The target is protein DA1 from Bacteroides.

Target sequence: MTLSSFYLLDFPNTFNGIIPIYDSKHLDMGVKEALCTLNTLGIQINEDKVRYFIKTHQEMEELHESASGLCIPTVFKTYDIWVLEDLPYVYFKSVLAHELGHVWLFENEIKLNDMECEGFCQLLSHQILFSDFALNSNSEARIVAARTDEIYGDGFRLMKRKLDTLGWQQLLILLKYDI

Starting binder sequence: MLMPKEDYKERLNASLRVLALFLLHYPDFAAEFAGKTVDELVERFAGNKEERHKYFKAMEEAYKAGDLPFLLR

Predicted starting complex, target first:
């Protein structure tokens, strides 16, 4: 399956990037697309361990008042990913990629400080936006790259420098084996 | 373990502007929404989640049918 075939056949990416998510079809499609992109980078997620939920603003705020997405480890060594309702589709996929980054780090027992951890997950958000043909994907990628805060903004730039130096394969090896 | 919330309201309103343009120009809906402005429809749909979901579904189906390339210019 090629990336361009995927965009043209299953969901019109140039248009659908602006559709707010509202049903399980959007969730299912976005999950498949995010997992596919992550797999091309060498990031493989055990799907049996992950459940996905679209949450209202009220439900999300009960856990974190400023979140668009959450990765919640359970007592069963599984992960609940919450995404905020009504996110535009391409942004929703970037939130999924970010939270799946946390799943990957947990499953590989990778210990990073907050800046490195969130920076790595922002690299995944950026990658899925960069590889998308949606009308708003470029503007969303620029927002990821332009954040000024320490954890997500400087974290992204730190991890982007490592990515630019090493490439994906070597970056993932570095994270897993601390070489 | 979280993605921070950013310009949610601005993002939603951008999507609603596209929906409004679809409804004002797509033959199945243009008569129903004749005389409305984009801003009026954005405000209307920002306040009614069930209603906007119905019309977003209609817009998605029109796109799958090949009817929408002109709206994205």
């Amino acid at each position: 399956m090629t990336l361009s075939s995927f965009y043209l056949l299953d969901f019109p990416n140039t248009f659908n990037g602006i559709i707010p998510i509202y049903d399980s079809k959007h969730l299912d499609m976005g999950v498949k697309e995010a997992l596919c992109t992550l797999n091309t980078l060498g990031i493989q997620i055990n799907e049996d361990k992950v459940r996905y939920f679209i949450k209202t603003h009220q439900e999300m705020e009960e856990l974190h008042e400023s979140a668009s997405g959450l990765c919640i480890p359970t007592v069963f060594k599984t992960y609940d990913i919450w995404v905020l309702e009504d996110l535009p589709y391409v942004y929703f996929k970037s939130v999924l990629a970010h939270e799946l980054g946390h799943v990957w780090l947990f499953e590989n027992e990778i210990k990073l400080n907050d800046m490195e951890c969130e920076g790595f997950c922002q690299l995944l958000s950026h990658q899925i936006l960069f590889s998308d043909f949606a009308l708003n994907s470029n503007s969303e990628a620029r927002i990821v790259a332009a954040r000024t805060d320490e954890i997500y903004g400087d974290g992204f730039r730190l991890m982007k420098r490592k990515l630019d130096t090493l490439g994906w394969q070597q970056l993932l090896i570095l994270l897993k084996y601390d070489i | 373990m979280l993605m921070p919330k950013e310009d949610y309201k601005e993002r939603l309103n951008a999507s609603l502007r596209v929906l409004a343009l679809f409804l004002l120009h797509y033959p199945d809906f243009a008569a129903e929404f004749a005389g409305k402005t984009v801003d009026e429809l954005v405000e209307r749909f920002a306040g009614n989640k069930e209603e906007r979901h119905k019309y977003f579904k209609a817009m998605e189906e029109a796109y799958k049918a090949g009817d929408l390339p002109f709206l994205l210019r």

Nothing here is measured in a lab: the structures and the effect of every replacement are computer predictions.

## Candidate 1: E6K+R11Y

Q: Binder E6 forms a salt bridge with target R147, while binder R11 pairs with target E140 and rests on P88 and Y91. Is E6K+R11Y predicted to gain affinity?

A: No, predicted affinity is about unchanged, and the starting binder remains the parent sequence. The binder shifts, with K6 pairing with target E140 and Y11 hydrogen-bonding to it. Y11 still covers target P88 and Y91, so the new contacts may simply offset the old.

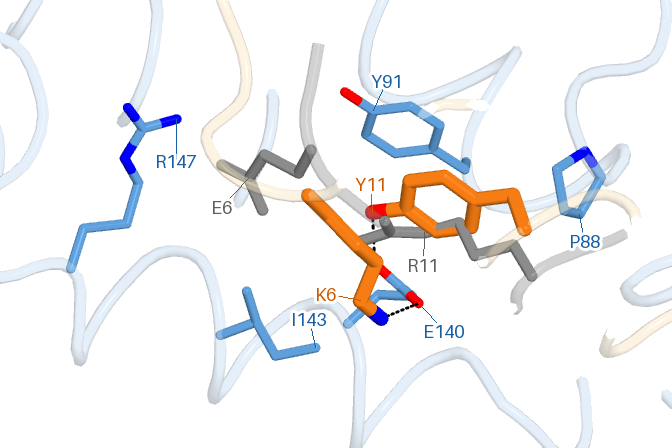
E6K+R11Y near target P88, Y91, E140 and R147, with old side chains gray, new ones orange and target residues blue. Each close-up shows one of several predicted models, with close polar atoms joined by dashes; only those that persist from model to model count as bonds in the text.

## Candidate 2: Y63W

Q: Binder Y63 lies against target F15. Would Y63W hurt how the binder sticks?

A: No, no real effect is expected, and Y63 stays. Tryptophan meets the same target F15, which suggests that either aromatic side chain serves.

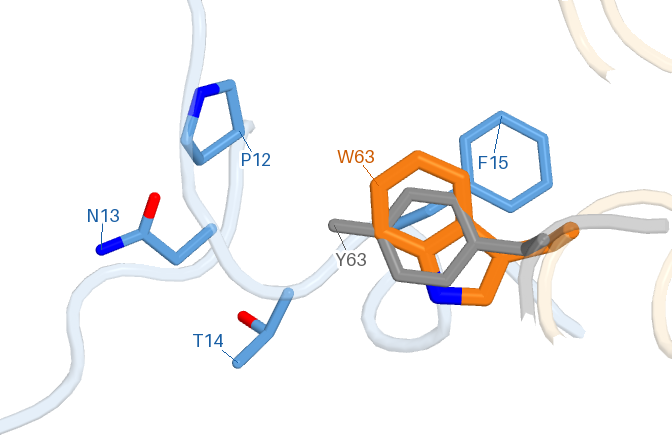
Y63W beside target P12, N13, T14 and F15.

## Candidate 3: S15L+R52Y

Q: In the binder's first helix, S15 touches target P20 and hydrogen-bonds to the I18 backbone. In its third, R52 forms a salt bridge with target D86. What is the verdict on S15L+R52Y: tighter, looser or the same?

A: Tighter, by prediction, and both replacements join the parent sequence. L15 nestles against target I18, P20 and P88, while Y52 touches and hydrogen-bonds to target D86. Leucine plausibly suits that nonpolar patch better than serine, though either replacement could drive the gain.

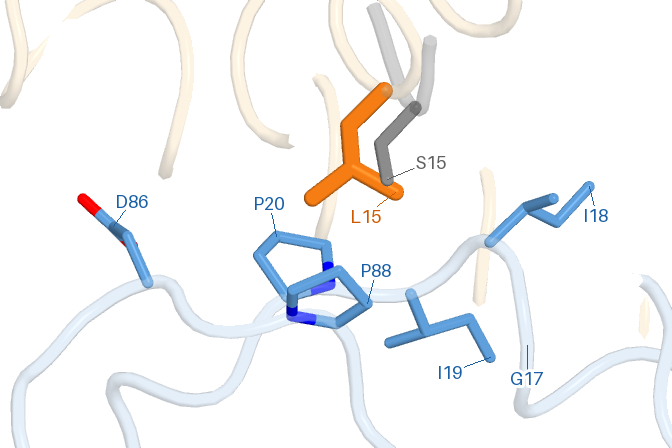
S15L among target I18, I19, P20 and P88.

## Candidate 4: P69M

Q: P69, in the binder's fourth helix, has no consistent contact with the target. Would P69M make binding worse or better?

A: Neither, as modelled, so P69 stays. Methionine finds no lasting partner either, which probably explains the indifference.

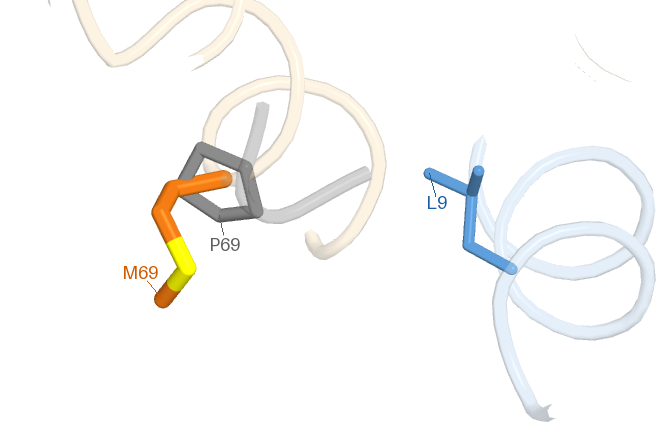
P69M near target L9.

## Candidate 5: M1K

Q: Binder M1 touches target P73 and F106, and its backbone hydrogen-bonds to target C71 and E118. Does M1K send binding up, down or leave it flat?

A: Flat is the prediction, and M1 stays. K1 leans on target H102 and keeps the backbone bond to C71, which may matter more than the side chain in this arrangement.

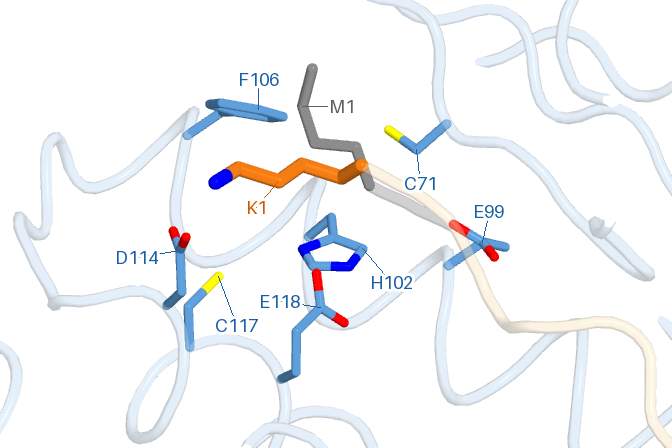
M1K near target C71, H102, F106 and E118.

## Candidate 6: H25E+K57E

Q: Binder H25 sits in a loop with no regular target partner, and the backbone of binder K57 hydrogen-bonds to target Y22. Does H25E+K57E bind more strongly than the parent sequence?

A: Yes, stronger binding is predicted, and both replacements carry forward. E25 only grazes target T2 and L3, E57 keeps the bond to target Y22, and the binder's first two residues lose some earlier contacts. These changes do not explain the gain.

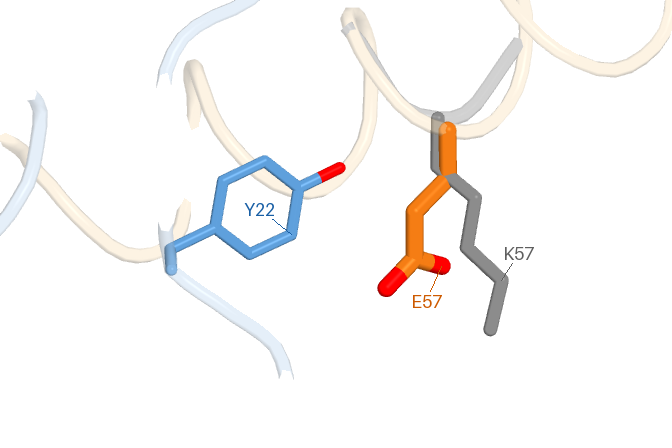
K57E beside target Y22.

## Candidate 7: K49Y+E60D

Q: In the binder's third helix, K49 forms a salt bridge with target E85. Binder E60 pairs with target K25, hydrogen-bonds to H26 and touches F15. Is K49Y+E60D a gain in affinity?

A: No, predicted affinity falls sharply, and the pair is dropped. No reliable bound arrangement emerges. Removing one charge and shortening another side chain may disturb both salt bridges.

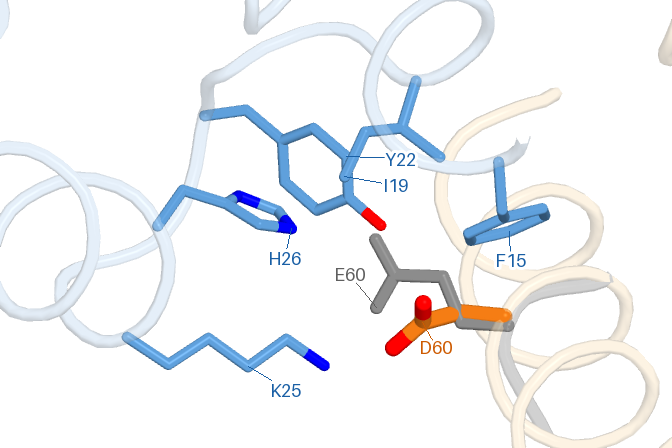
E60D laid onto the parent sequence's pose, near target F15, K25 and H26.

## Candidate 8: M1E+H53I

Q: Binder M1 now occupies a different site, against target Y91, V95 and H98, with backbone bonds to S68, G69 and E99. Binder H53 touches and hydrogen-bonds to target Y22 and D86. Would M1E+H53I hurt binding?

A: Yes, it is predicted to hurt badly, and neither is kept. The binder cannot be placed with confidence. Glutamate may fit methionine's largely nonpolar site poorly, and isoleucine's side chain cannot hydrogen-bond, so either could be responsible.

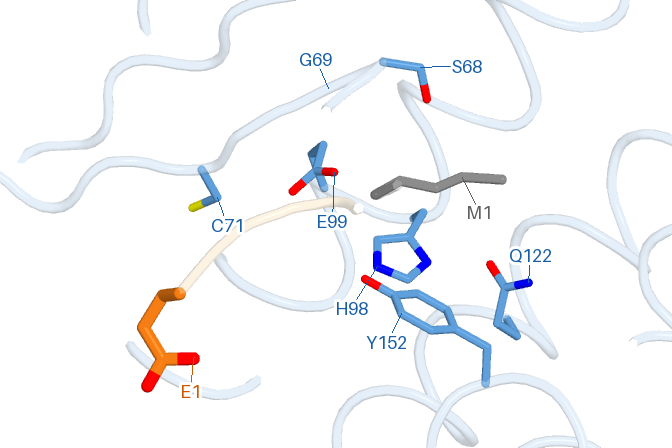
M1E laid onto the parent sequence's pose, near target S68, G69, H98 and E99.

## Candidate 9: P4S

Q: Binder P4, just before the first helix, has no stable target contact at this stage. Is binding with P4S tighter, looser or the same?

A: Tighter, as computed, and S4 enters the parent sequence. Serine has no stable contact either, but binder Y8 gains a hydrogen bond to the target E85 backbone and contact with D86. Removing the rigid proline may let the helix settle more favorably.

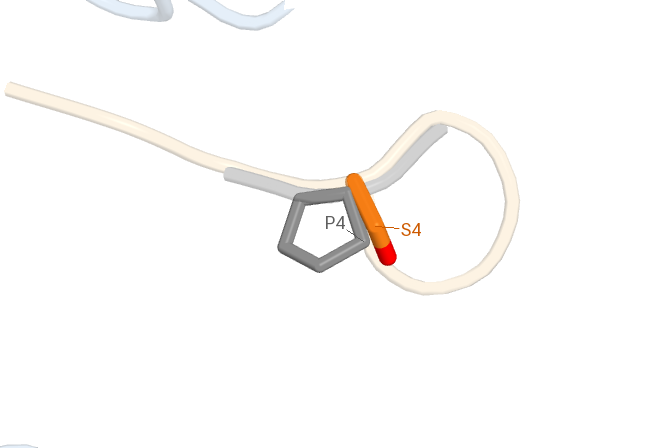
P4S, with no target residue close enough to draw.

## Candidate 10: K5N

Q: Binder K5 forms a salt bridge with target E61. Would K5N make this a worse binder or a better one?

A: Neither, according to the prediction, and K5 stays. N5 hydrogen-bonds to target H57 instead, perhaps compensating for the lost bridge.

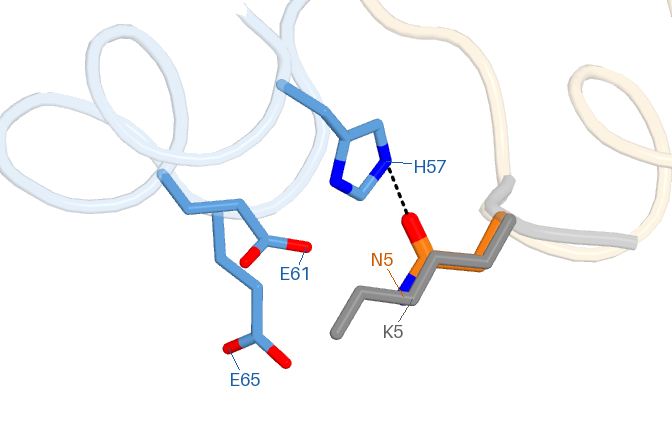
K5N near target H57, E61 and E65.

## Candidate 11: L2T+K49P

Q: Binder L2 rests on target H64, S66 and Y152, while binder K49 pairs with target E85. Up, down or flat: how does L2T+K49P affect binding?

A: Down, as modelled, so the parent sequence stands. T2 retains only target S66, and P49 just brushes target D86. Lost packing, the missing salt bridge and proline's strain on a helix could each contribute.

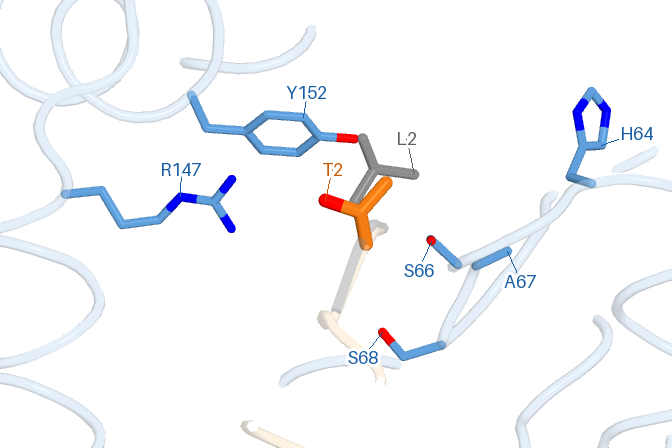
L2T near target H64, S66 and Y152.

## Candidate 12: Y52W

Q: Binder Y52 lies against target D86 and hydrogen-bonds to it. Does Y52W bring stronger binding than the parent sequence?

A: No, predicted binding weakens, and Y52 stays. W52 touches target P20 and D86 without the hydrogen bond. Binder K49 gains a salt bridge to target D86, but binder Y8 and H53 stop packing against it. The bulkier ring probably disrupts a cluster that tyrosine fits.

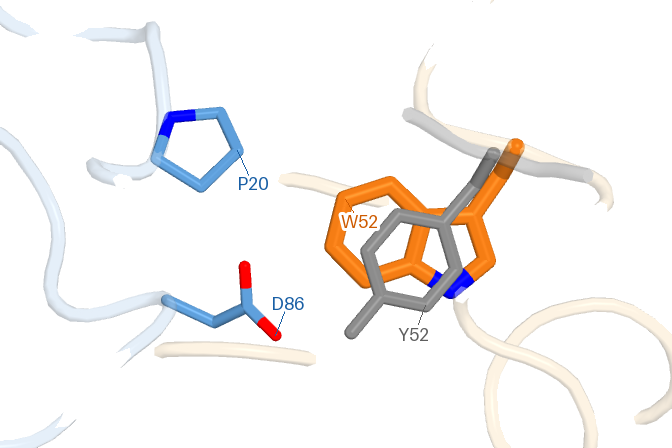
Y52W beside target P20 and D86.

## Candidate 13: M3I

Q: Binder M3 touches target S68, L87 and Y91 and shares a backbone hydrogen bond with S66. Is M3I a gain-of-affinity replacement?

A: Yes, predicted affinity improves, and I3 is adopted. It keeps those contacts except for target L87. The contacts alone do not explain the gain, though a branched side chain may steady this extended stretch of backbone.

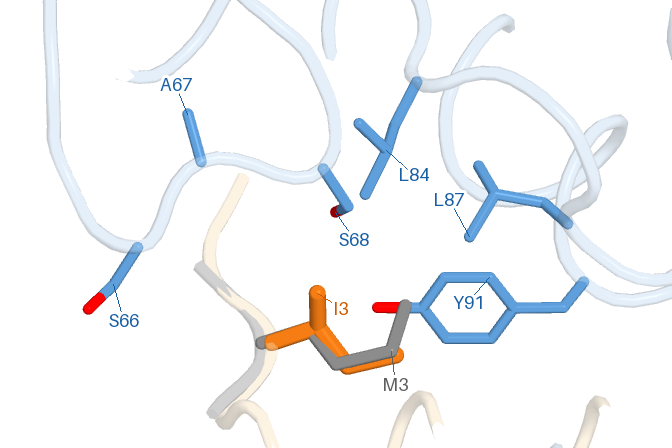
M3I among target S66, S68, L87 and Y91.

## Candidate 14: R11H+A14M

Q: Binder R11 pairs with target E140 and covers P88 and Y91, while binder A14 has no regular contact. Would R11H+A14M hurt the binder's grip?

A: Yes, it is expected to, and both are discarded. H11 touches target P88 and hydrogen-bonds to E140, while M14 only skims target G17, P88 and N136. Histidine misses target Y91, which both arginine and tyrosine reach. That may be the cost, although A14M could share the blame.

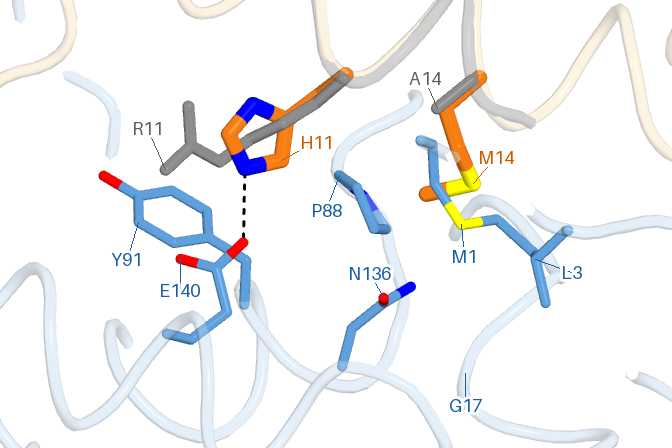
R11H+A14M near target G17, P88, Y91, N136 and E140.

## Candidate 15: Y8N+R73D

Q: Binder Y8 sits among target H57, L84, D86 and L87, hydrogen-bonding to H57 and the E85 backbone. Binder R73 only grazes target L8. What is the verdict on Y8N+R73D: tighter, looser or the same?

A: Much looser, by prediction, so neither is kept. The binder shifts, N8 touches target L84 and hydrogen-bonds to S68, and D73 has no lasting contact. Losing the well-surrounded aromatic ring is the likelier cause, but Y8N is not tested alone.

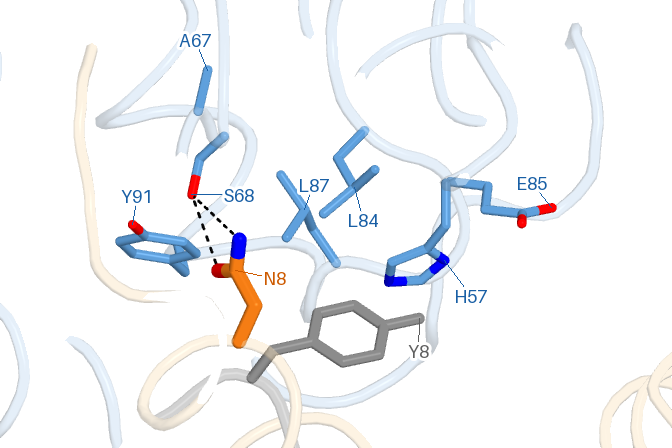
Y8N among target H57, S68, L84, E85 and L87.

## Candidate 16: K49E

Q: Binder K49 lies along target E85 and forms a salt bridge with it. Would K49E make binding worse or better?

A: Far worse, as computed, and K49 stays. E49 puts a negative charge beside target E85 and D86. The binder shifts, and its M59 and L68 lose contact with target F15. Repulsion from the acidic loop is the likely trigger.

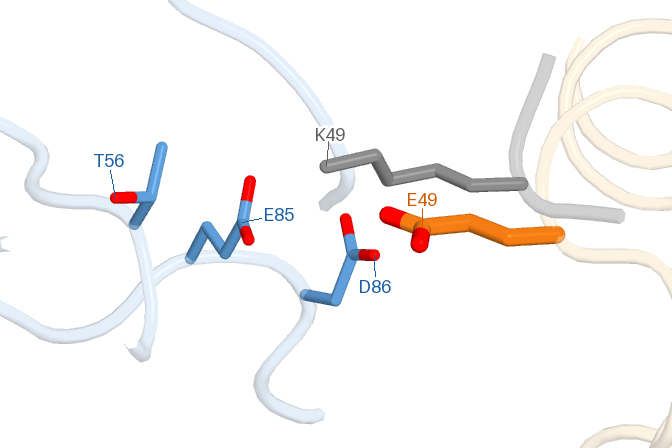
K49E near target T56, E85 and D86.

## Candidate 17: L68F

Q: L68, in the binder's fourth helix, touches target F15. Is binding up, down or flat with L68F?

A: Predicted binding is flat, and L68 stays. F68 reaches target F11 as well as F15, but the extra nonpolar contact seems to add little.

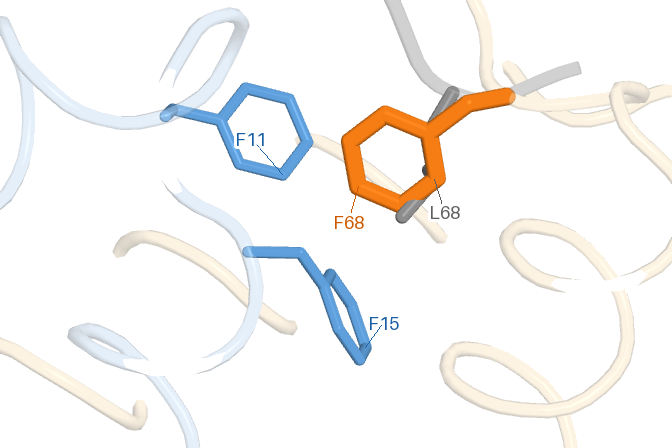
L68F beside target F11 and F15.

## Candidate 18: E60D

Q: Binder E60 touches target F15 and I19, pairs with K25 and hydrogen-bonds to H26. Does E60D bind more strongly than the parent sequence?

A: No, modelled binding weakens, and E60 stays. D60 keeps target F15 and K25 but loses I19 and H26. The charge is unchanged, so reach probably matters. The steeper fall with K49Y+E60D hints that K49Y adds its own harm, though the parent sequences differ.

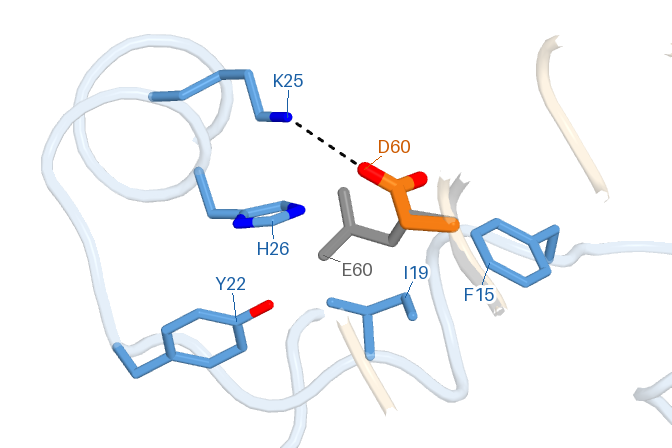
E60D near target F15, I19, K25 and H26.

## The best design

The best design is candidate 13, which carries M3I+P4S+S15L+H25E+R52Y+K57E. It is predicted to bind far better than the starting binder, with a confidently modelled interface.

Final sequence: MLISKEDYKERLNALLRVLALFLLEYPDFAAEFAGKTVDELVERFAGNKEEYHKYFEAMEEAYKAGDLPFLLR

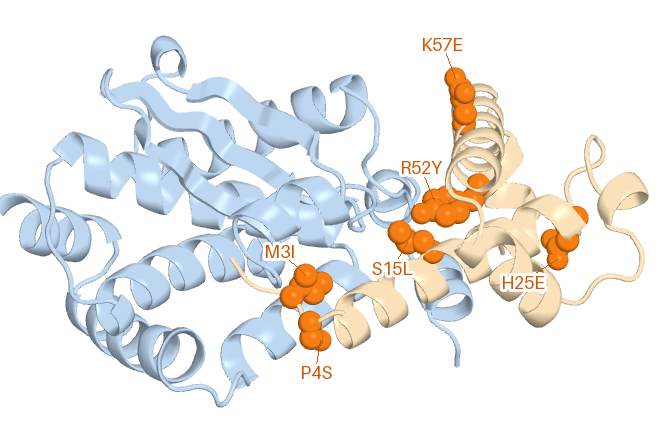
The final complex, with the target pale blue, the binder pale orange and side chains that differ from the start as orange spheres.

## What this target wants

The predictions favor a binder whose first three residues hydrogen-bond along the backbone of target S66, S68 and G69, with nonpolar side chains against target Y91, V95 and Y152. Isoleucine does better than methionine at binder position 3, and serine better than proline at 4.

Around the target's acidic E85 and D86, they favor a positive charge at binder position 49 and rings that can hydrogen-bond: binder Y8, Y52 and H53. A long side chain at binder position 11 spans target P88, Y91 and E140, and leucine at 15 covers the nonpolar patch from target I18 to P20. The evidence for binder positions 2, 8, 11, 15 and 53 comes from paired replacements, so it is less certain.

At binder position 60, the predictions favor glutamate, long enough to reach target I19 and H26 as well as K25. Binder M59, Y63 and L68 gather around target F15, where extra bulk at 63 or 68 brings no predicted benefit.

The clearest things to avoid in the binder are a negative charge at 49, tryptophan at 52 and a shorter acid at 60. Giving up the aromatic ring at 8 probably belongs with them.